Fitting a minibinder to a dioxygenase LigA domain

The surface our binder covers is mostly helical: a patch of leucine, proline and aromatic side chains, bordered by arginines and lysines. It belongs to an extradiol ring-cleavage dioxygenase LigAB LigA subunit domain-containing protein from Pseudomonadota.

Here is the target: MSRRDLEKFLFRFDKEPDLQAAFAEAPEKAFAAFDLSEAEVAVLAARDVATLYEWGLHPLLIRNFAGTVGVRYVGEYRRRGLT

And here is the starting minibinder, 94 residues long: SPNAALSDEELERGGLPEVVEDFRAFLPMLAPALTDPESRALVRQLQAIAAELQALVDAGEGDSARAKELVKEIRTTFNRLQEVRNPEFEKLDN

This is the structural model for those sequences.
Amino acid sequence: MSRRDLEKFLFRFDKEPDLQAAFAEAPEKAFAAFDLSEAEVAVLAARDVATLYEWGLHPLLIRNFAGTVGVRYVGEYRRRGLT
Amino acid sequence: SPNAALSDEELERGGLPEVVEDFRAFLPMLAPALTDPESRALVRQLQAIAAELQALVDAGEGDSARAKELVKEIRTTFNRLQEVRNPEFEKLDN
């Protein structure tokens, strides 16, 4: 697992509409330029913000991702019973 | 912008009471990840503004002029926090 590359993806994703559009169309195309593991790709494609938080990623980056992909950051975490 | 706090998009999805509650719960999760004084001060400001907004919502005054002013203050302050944090995140690209 490369946390630095995962946070790099989250940061770039927030700033790049083409990356957002690629993710919306077919998530795997959004990941092509990043060194992400199969687990990281699966969590991102599932919009699993609670797992991102459990992995220790920066909460601001996670919230920005959540807002873009249409999930509630804390609501999804609570749905899993983690708060 | 979908990454703004209390954006029009968030409010359409959830309504003001739920969005304010979510944002207030997020701030304690965010605070431990911030180490610089400016970011920490901005989070404290956000907590205070959001607490006042929550009180207005609880009182049924979510549509009041004051509540609308506080929504704008949260948006501005959270955007400033993003601006303060961006240079540190840009280091990930280097």

The binder's second helix lays Phe26, Met29 and Leu30 across the target's Pro59, Leu60 and nearby tyrosines. Its fourth helix runs past the target's Leu60 toward Phe11. Every structure and outcome here comes from a computer prediction, with nothing measured at the bench. Each candidate is built on the best design so far and compared with it.

We begin with Pro2Val and Leu92Ala. Binder Pro2, in the opening loop, has no steady contact, while Leu92, on the fourth helix, rests against the target's Arg4, Glu7 and Lys8. The pair is predicted to be damaging. Val2 stays free and Ala92 only grazes the target, so lost packing is a plausible cause, though the edits are not separated.

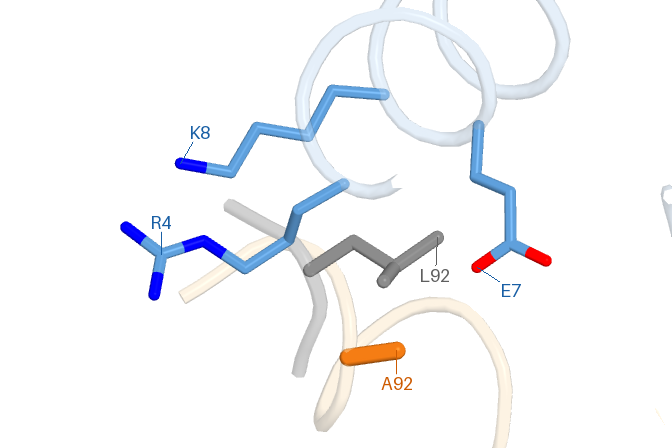
Leu92Ala beside target Arg4, Glu7 and Lys8, with the old side chain gray, the new one orange and target residues blue. In every panel, a dashed line is a polar contact in that particular model; the text counts only contacts that most of the models share.

Next come Gly14Glu and Phe89Leu. Gly14, on the first helix, brushes target Arg72; Phe89, on the fourth, nestles among target Phe11, His58, Leu60 and Leu61. The prediction is that this is damaging. Glu14 gains a salt bridge to Arg72, but Leu89 reaches only His58 and Leu61. Losing the broad aromatic ring may cost more than the charge pair returns.

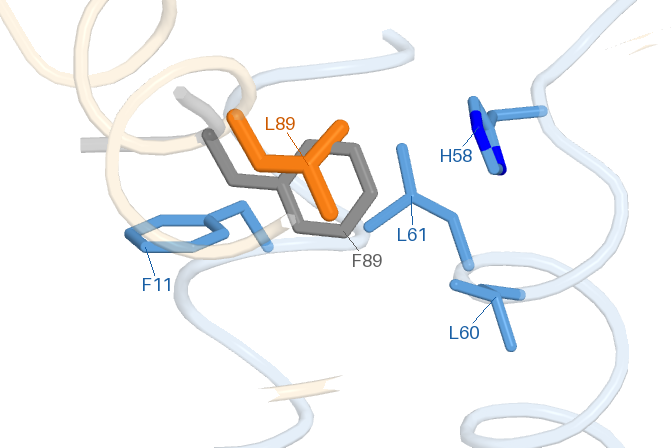
Phe89Leu among target Phe11, His58, Leu60 and Leu61.

Glu88Ile replaces a fourth-helix residue with no lasting target contact. It is predicted to be tolerated, ranking about level, and is not kept. Isoleucine finds no partner either, which probably explains the indifference.

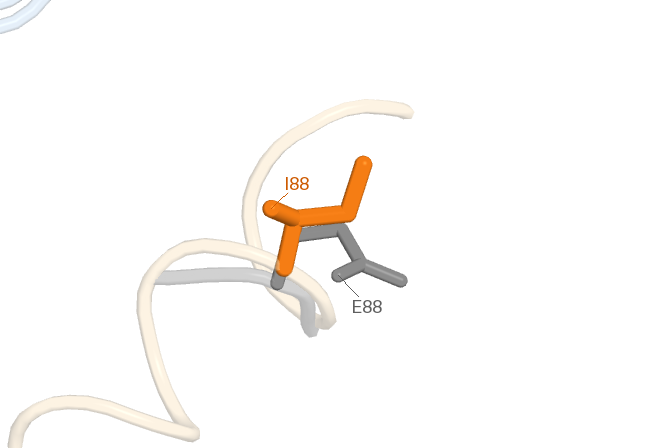
Glu88Ile, with no target residue close enough to draw.

Near the binder's end, Asp93Gln changes a residue lying against target Arg12. The computed effect is neutral. Gln93 settles on target Lys8 and Phe11 while binder Leu92 lets go of Lys8, so gains and losses may cancel.

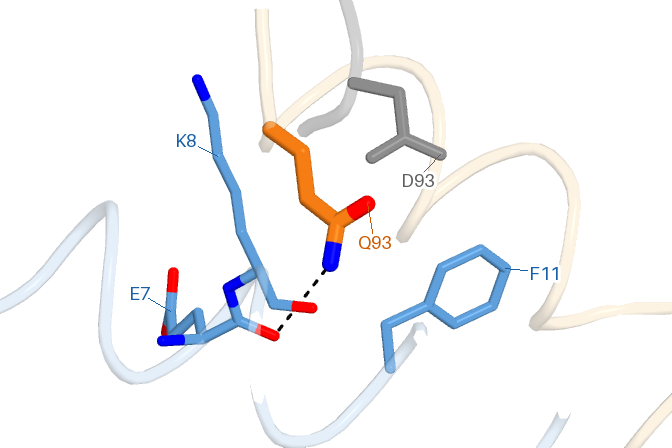
Asp93Gln near target Glu7, Lys8 and Phe11, with the old binder laid onto the new pose.

Asn86Gln lengthens a fourth-helix amide that skims target Phe11 and Lys15. This candidate is predicted to be tolerated, without gain. Gln86 hydrogen bonds to Lys15, but such a bond competes with water and may be worth little.

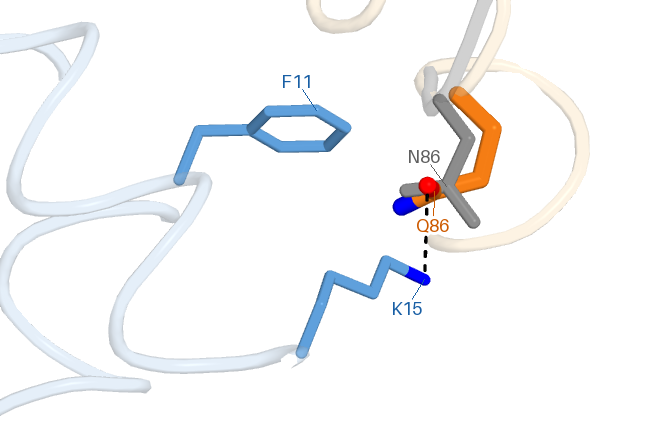
Asn86Gln beside target Phe11 and Lys15.

Phe78Ser removes a fourth-helix ring that leans on target Leu60 and Arg63. The edit is predicted to be tolerated, and the start remains the best design so far. Ser78 makes no steady contact, while binder Asp22 picks up target Arg72. The contacts do not readily explain why the ring is so little missed.

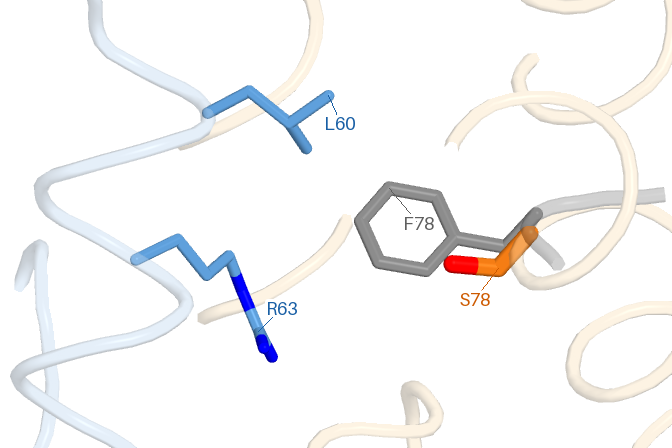
Phe78Ser beside target Leu60 and Arg63.

On the second helix, Glu21Arg reverses a charge that forms a salt bridge with target Arg78. This is predicted to be advantageous, and we carry it forward. Arg21 hardly meets Arg78, but its neighbor Asp22 takes over the bridge, and the backbone of binder Asn3 and Ala4 hydrogen bonds to target Arg63. The benefit seems to be indirect, arising from these rearrangements.

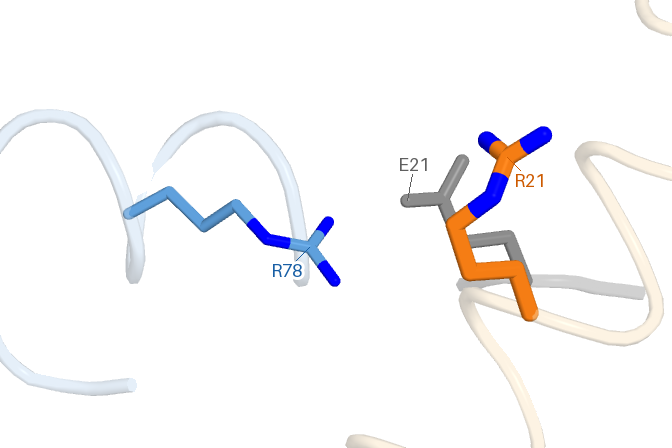
Glu21Arg beside target Arg78.

Now consider Glu10Asp with Phe78Tyr. Glu10, on the first helix, pairs with target Arg63, and Phe78 touches both that arginine and Leu60. Together the edits are predicted to be damaging. Asp10 turns to target Arg72, Tyr78 keeps only Leu60, and binder Asp22 leaves target Arg78 for Arg63. These conservative changes may have upset the network of charge pairs.

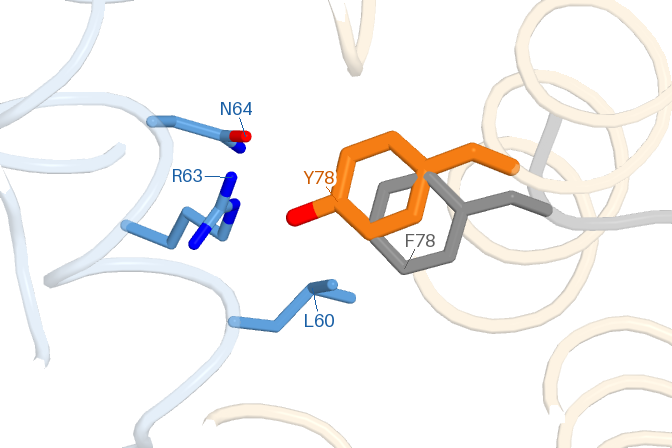
Phe78Tyr near target Leu60, Arg63 and Asn64.

Another candidate combines Asn86Gly and Leu92Glu. Asn86 lightly touches target Phe11 and Lys15; Leu92 lies on target Glu7 and Lys8, with its backbone bonded to Arg4. The modelled result is damaging. Both new residues make only glancing contact. Lost packing could be responsible, as could glycine's tendency to loosen a helix.

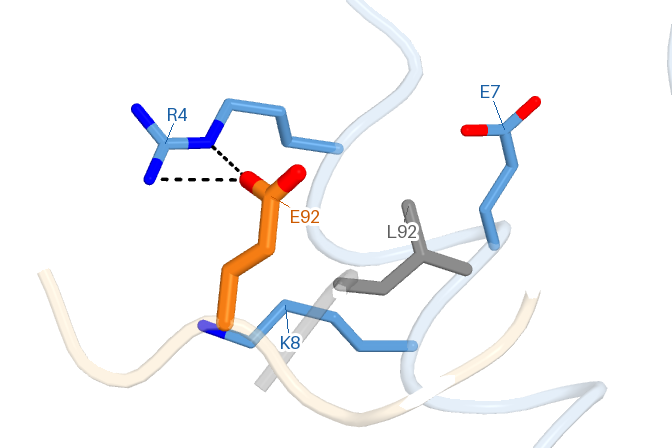
Leu92Glu beside target Arg4, Glu7 and Lys8.

Asp22Leu and Phe89Tyr act on different helices. Asp22 touches target Val74 and bridges to Arg78, while Phe89 occupies the target pocket of Phe11, His58, Leu60 and Leu61. This combination is predicted to be severely damaging. The binder cannot be placed reliably, so we have no new contacts to read. The missing charge, the added hydroxyl or both may be to blame.

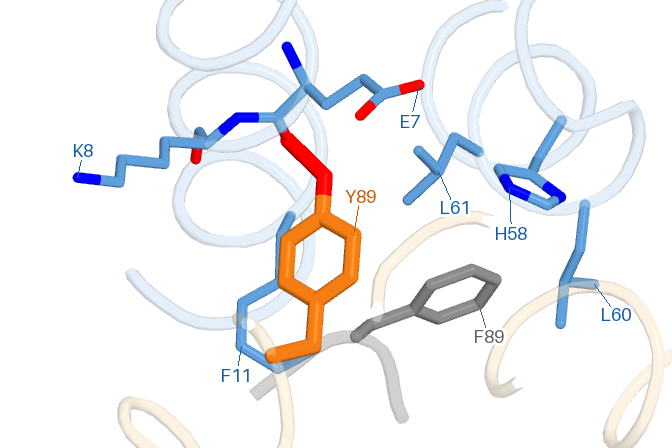
Phe89Tyr with target Glu7, Lys8, Phe11, His58, Leu60 and Leu61.

Take Asn3Glu with Phe89Asn. Besides the pocket ring, this changes a loop residue that hydrogen bonds to target Asp14, rests on Asn64 and holds Arg63 through its backbone. The edits are predicted to be damaging. Glu3 puts negative charge beside Asp14, and Asn89 loses hold of the pocket. Repulsion and lost hydrophobic contact are both reasonable explanations.

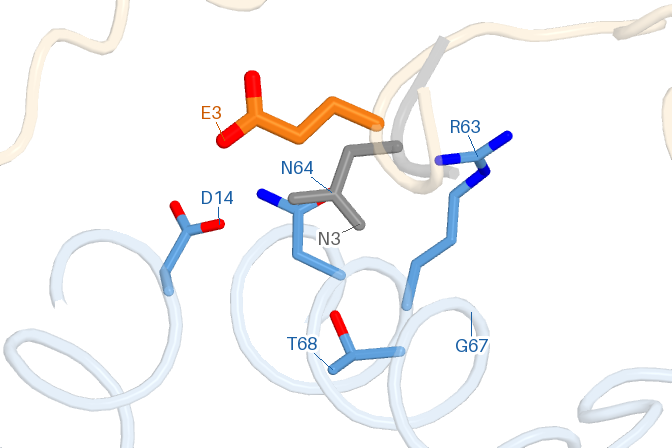
Asn3Glu near target Asp14, Arg63, Asn64, Gly67 and Thr68.

Leu92Glu and Asp93Leu exchange the order of a leucine and an acid. Leu92 contacts target Arg4, Glu7 and Lys8, whereas Asp93 now only skirts Arg4, Lys8 and Arg12. The exchange is predicted to be advantageous, and both edits join the best design so far. Glu92 largely withdraws, but Leu93 covers target Glu7, Lys8 and Phe11, and binder Ala33 gains a backbone hydrogen bond to target His58. Leucine may be more useful where it can reach Phe11, although neither edit is tested alone.

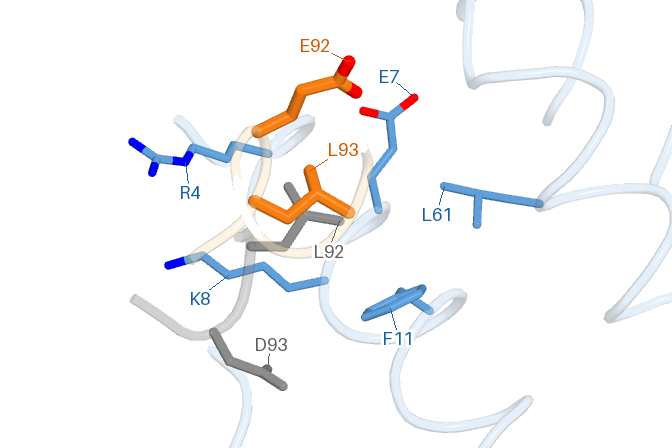
Asp93Leu and Leu92Glu near target Arg4, Glu7, Lys8, Phe11 and Leu61, with the old binder laid onto the new pose.

Phe78Gln and Leu93Gln put amides in place of the ring on target Leu60 and Arg63 and the leucine on target Glu7, Lys8 and Phe11. The predicted damage is large. Gln78 retains Leu60, Gln93 disengages, and the binder shifts, its opening loop losing hydrogen bonds to target Asp14 and Arg63. Each position accepted a polar residue earlier, so the cost may reflect losing both hydrophobic groups with Leu92 already gone.

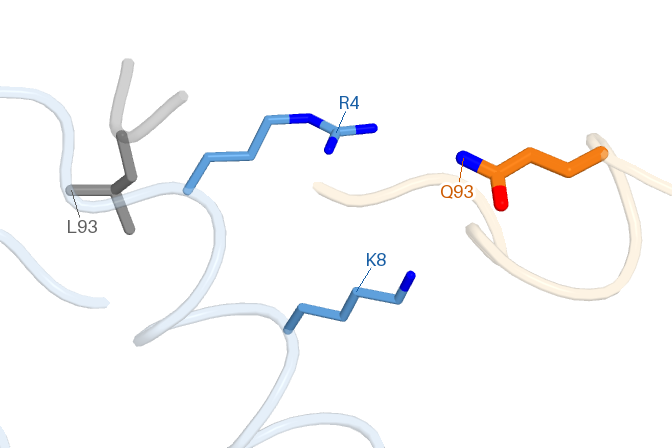
Leu93Gln near target Arg4 and Lys8, with the old binder laid onto the new pose.

Thr76Val swaps a hydroxyl for a methyl at a fourth-helix position without steady target contact. It is predicted to be damaging. Valine also stays clear of the target, and the contacts offer no explanation.

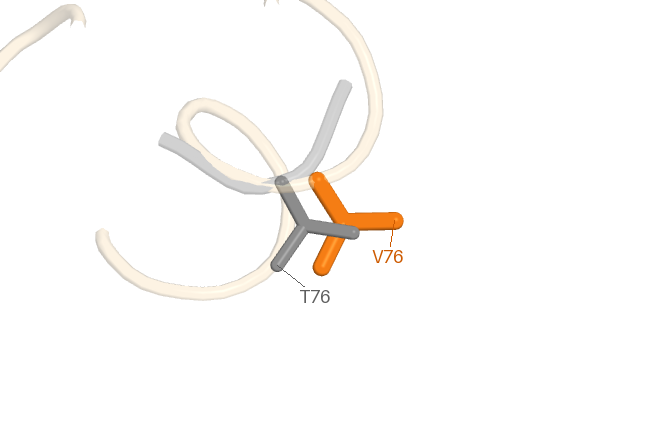
Thr76Val, with no target residue close enough to draw.

Asp22Pro replaces the second-helix acid that meets target Val74 and Arg78. By prediction it is highly damaging, and no dependable arrangement of the complex emerges. Proline cannot form the salt bridge and lacks a backbone amide hydrogen, so it may disturb both the interface and the helix.

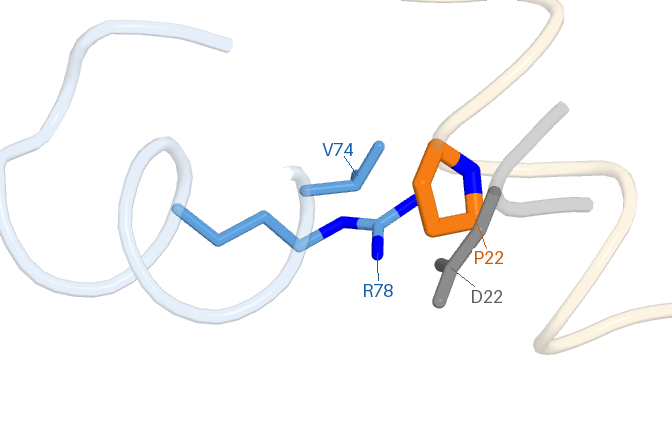
Asp22Pro near target Val74 and Arg78, with the variant laid onto the earlier design's pose.

With Asn3Thr and Phe89Tyr we return to the partner of target Asp14 and the ring in the pocket. This candidate is predicted to be damaging. Thr3 loses the Asp14 bond, while Tyr89 hydrogen bonds to target His58 but gives up Leu60. The new bond apparently fails to cover those losses.

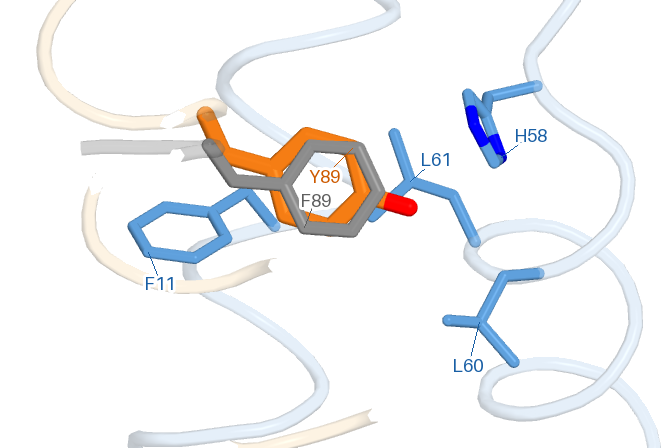
Phe89Tyr among target Phe11, His58, Leu60 and Leu61.

Arg85Tyr alters a side chain that lies along target Leu60, a helical turn from binder Phe89. The edit is predicted to be strongly damaging. Tyr85 spreads over target His58, Leu60 and Leu61, while Phe89 loses His58 and Leu60. The new ring probably crowds the existing one out of position.

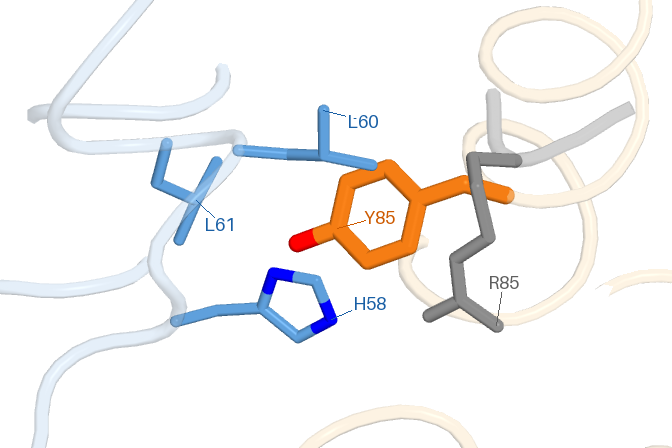
Arg85Tyr beside target His58, Leu60 and Leu61.

Asp22Glu and Arg85Lys preserve both charges, at residues touching target Val74 and Arg78, and target Leu60, respectively. The computed outcome is damaging. Lys85 still meets Leu60, but Glu22 moves against target Arg72, Tyr73 and Val74, bonding to the backbone there without bridging to Arg78. That lost bridge may matter, though lysine could share the blame.

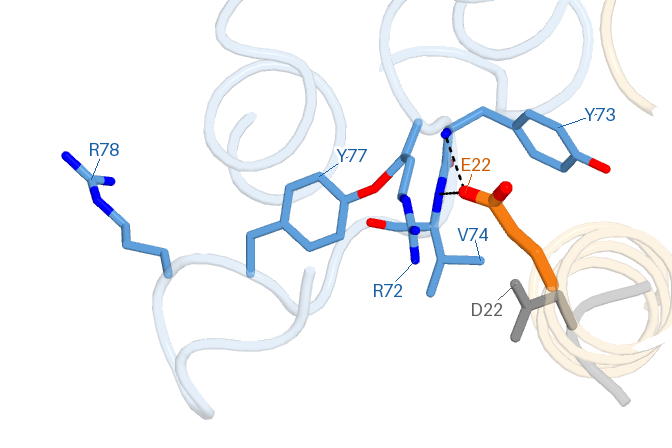
Asp22Glu near target Arg72, Tyr73, Val74, Tyr77 and Arg78.

The best design overall therefore carries Glu21Arg, Leu92Glu and Asp93Leu. It is predicted to be far better than the start, with a confidently modelled interface.

Its sequence is: SPNAALSDEELERGGLPEVVRDFRAFLPMLAPALTDPESRALVRQLQAIAAELQALVDAGEGDSARAKELVKEIRTTFNRLQEVRNPEFEKELN

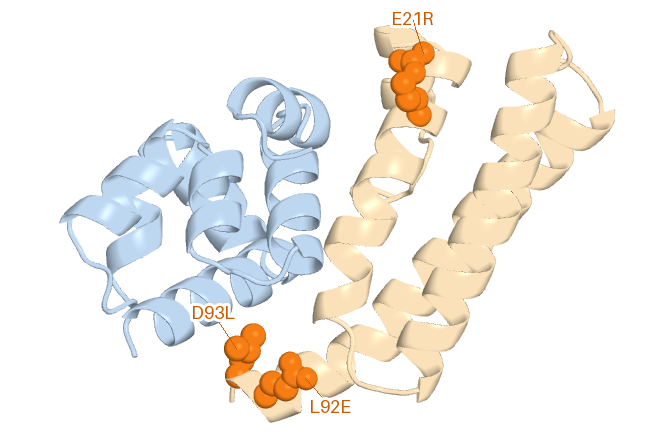
The whole final complex, with the target pale blue, the binder pale orange and side chains that differ from the start as orange spheres.

So what does this target want? The predictions favor a hydrophobic center, with binder Phe89 seated among target Phe11, His58, Leu60 and Leu61, and a leucine at 93, alongside Glu92, extending the cover over Phe11. Binder Phe26, Met29, Leu30 and Ala33 line the adjoining surface, though no candidate tests them. Around that center, the favored binder residues are polar: Asn3 for target Asp14, a short acid at 22 for target Arg78, and arginines at 21 and 85.

The predictions argue against proline at 22, a competing ring at 85, valine at 76, and making 78 and 93 polar together. Every candidate that replaces Phe89 also falls behind, although each carries another edit. Above all, they favor judging a new contact by what it displaces, since a side chain can touch more of this target and still leave the design worse off.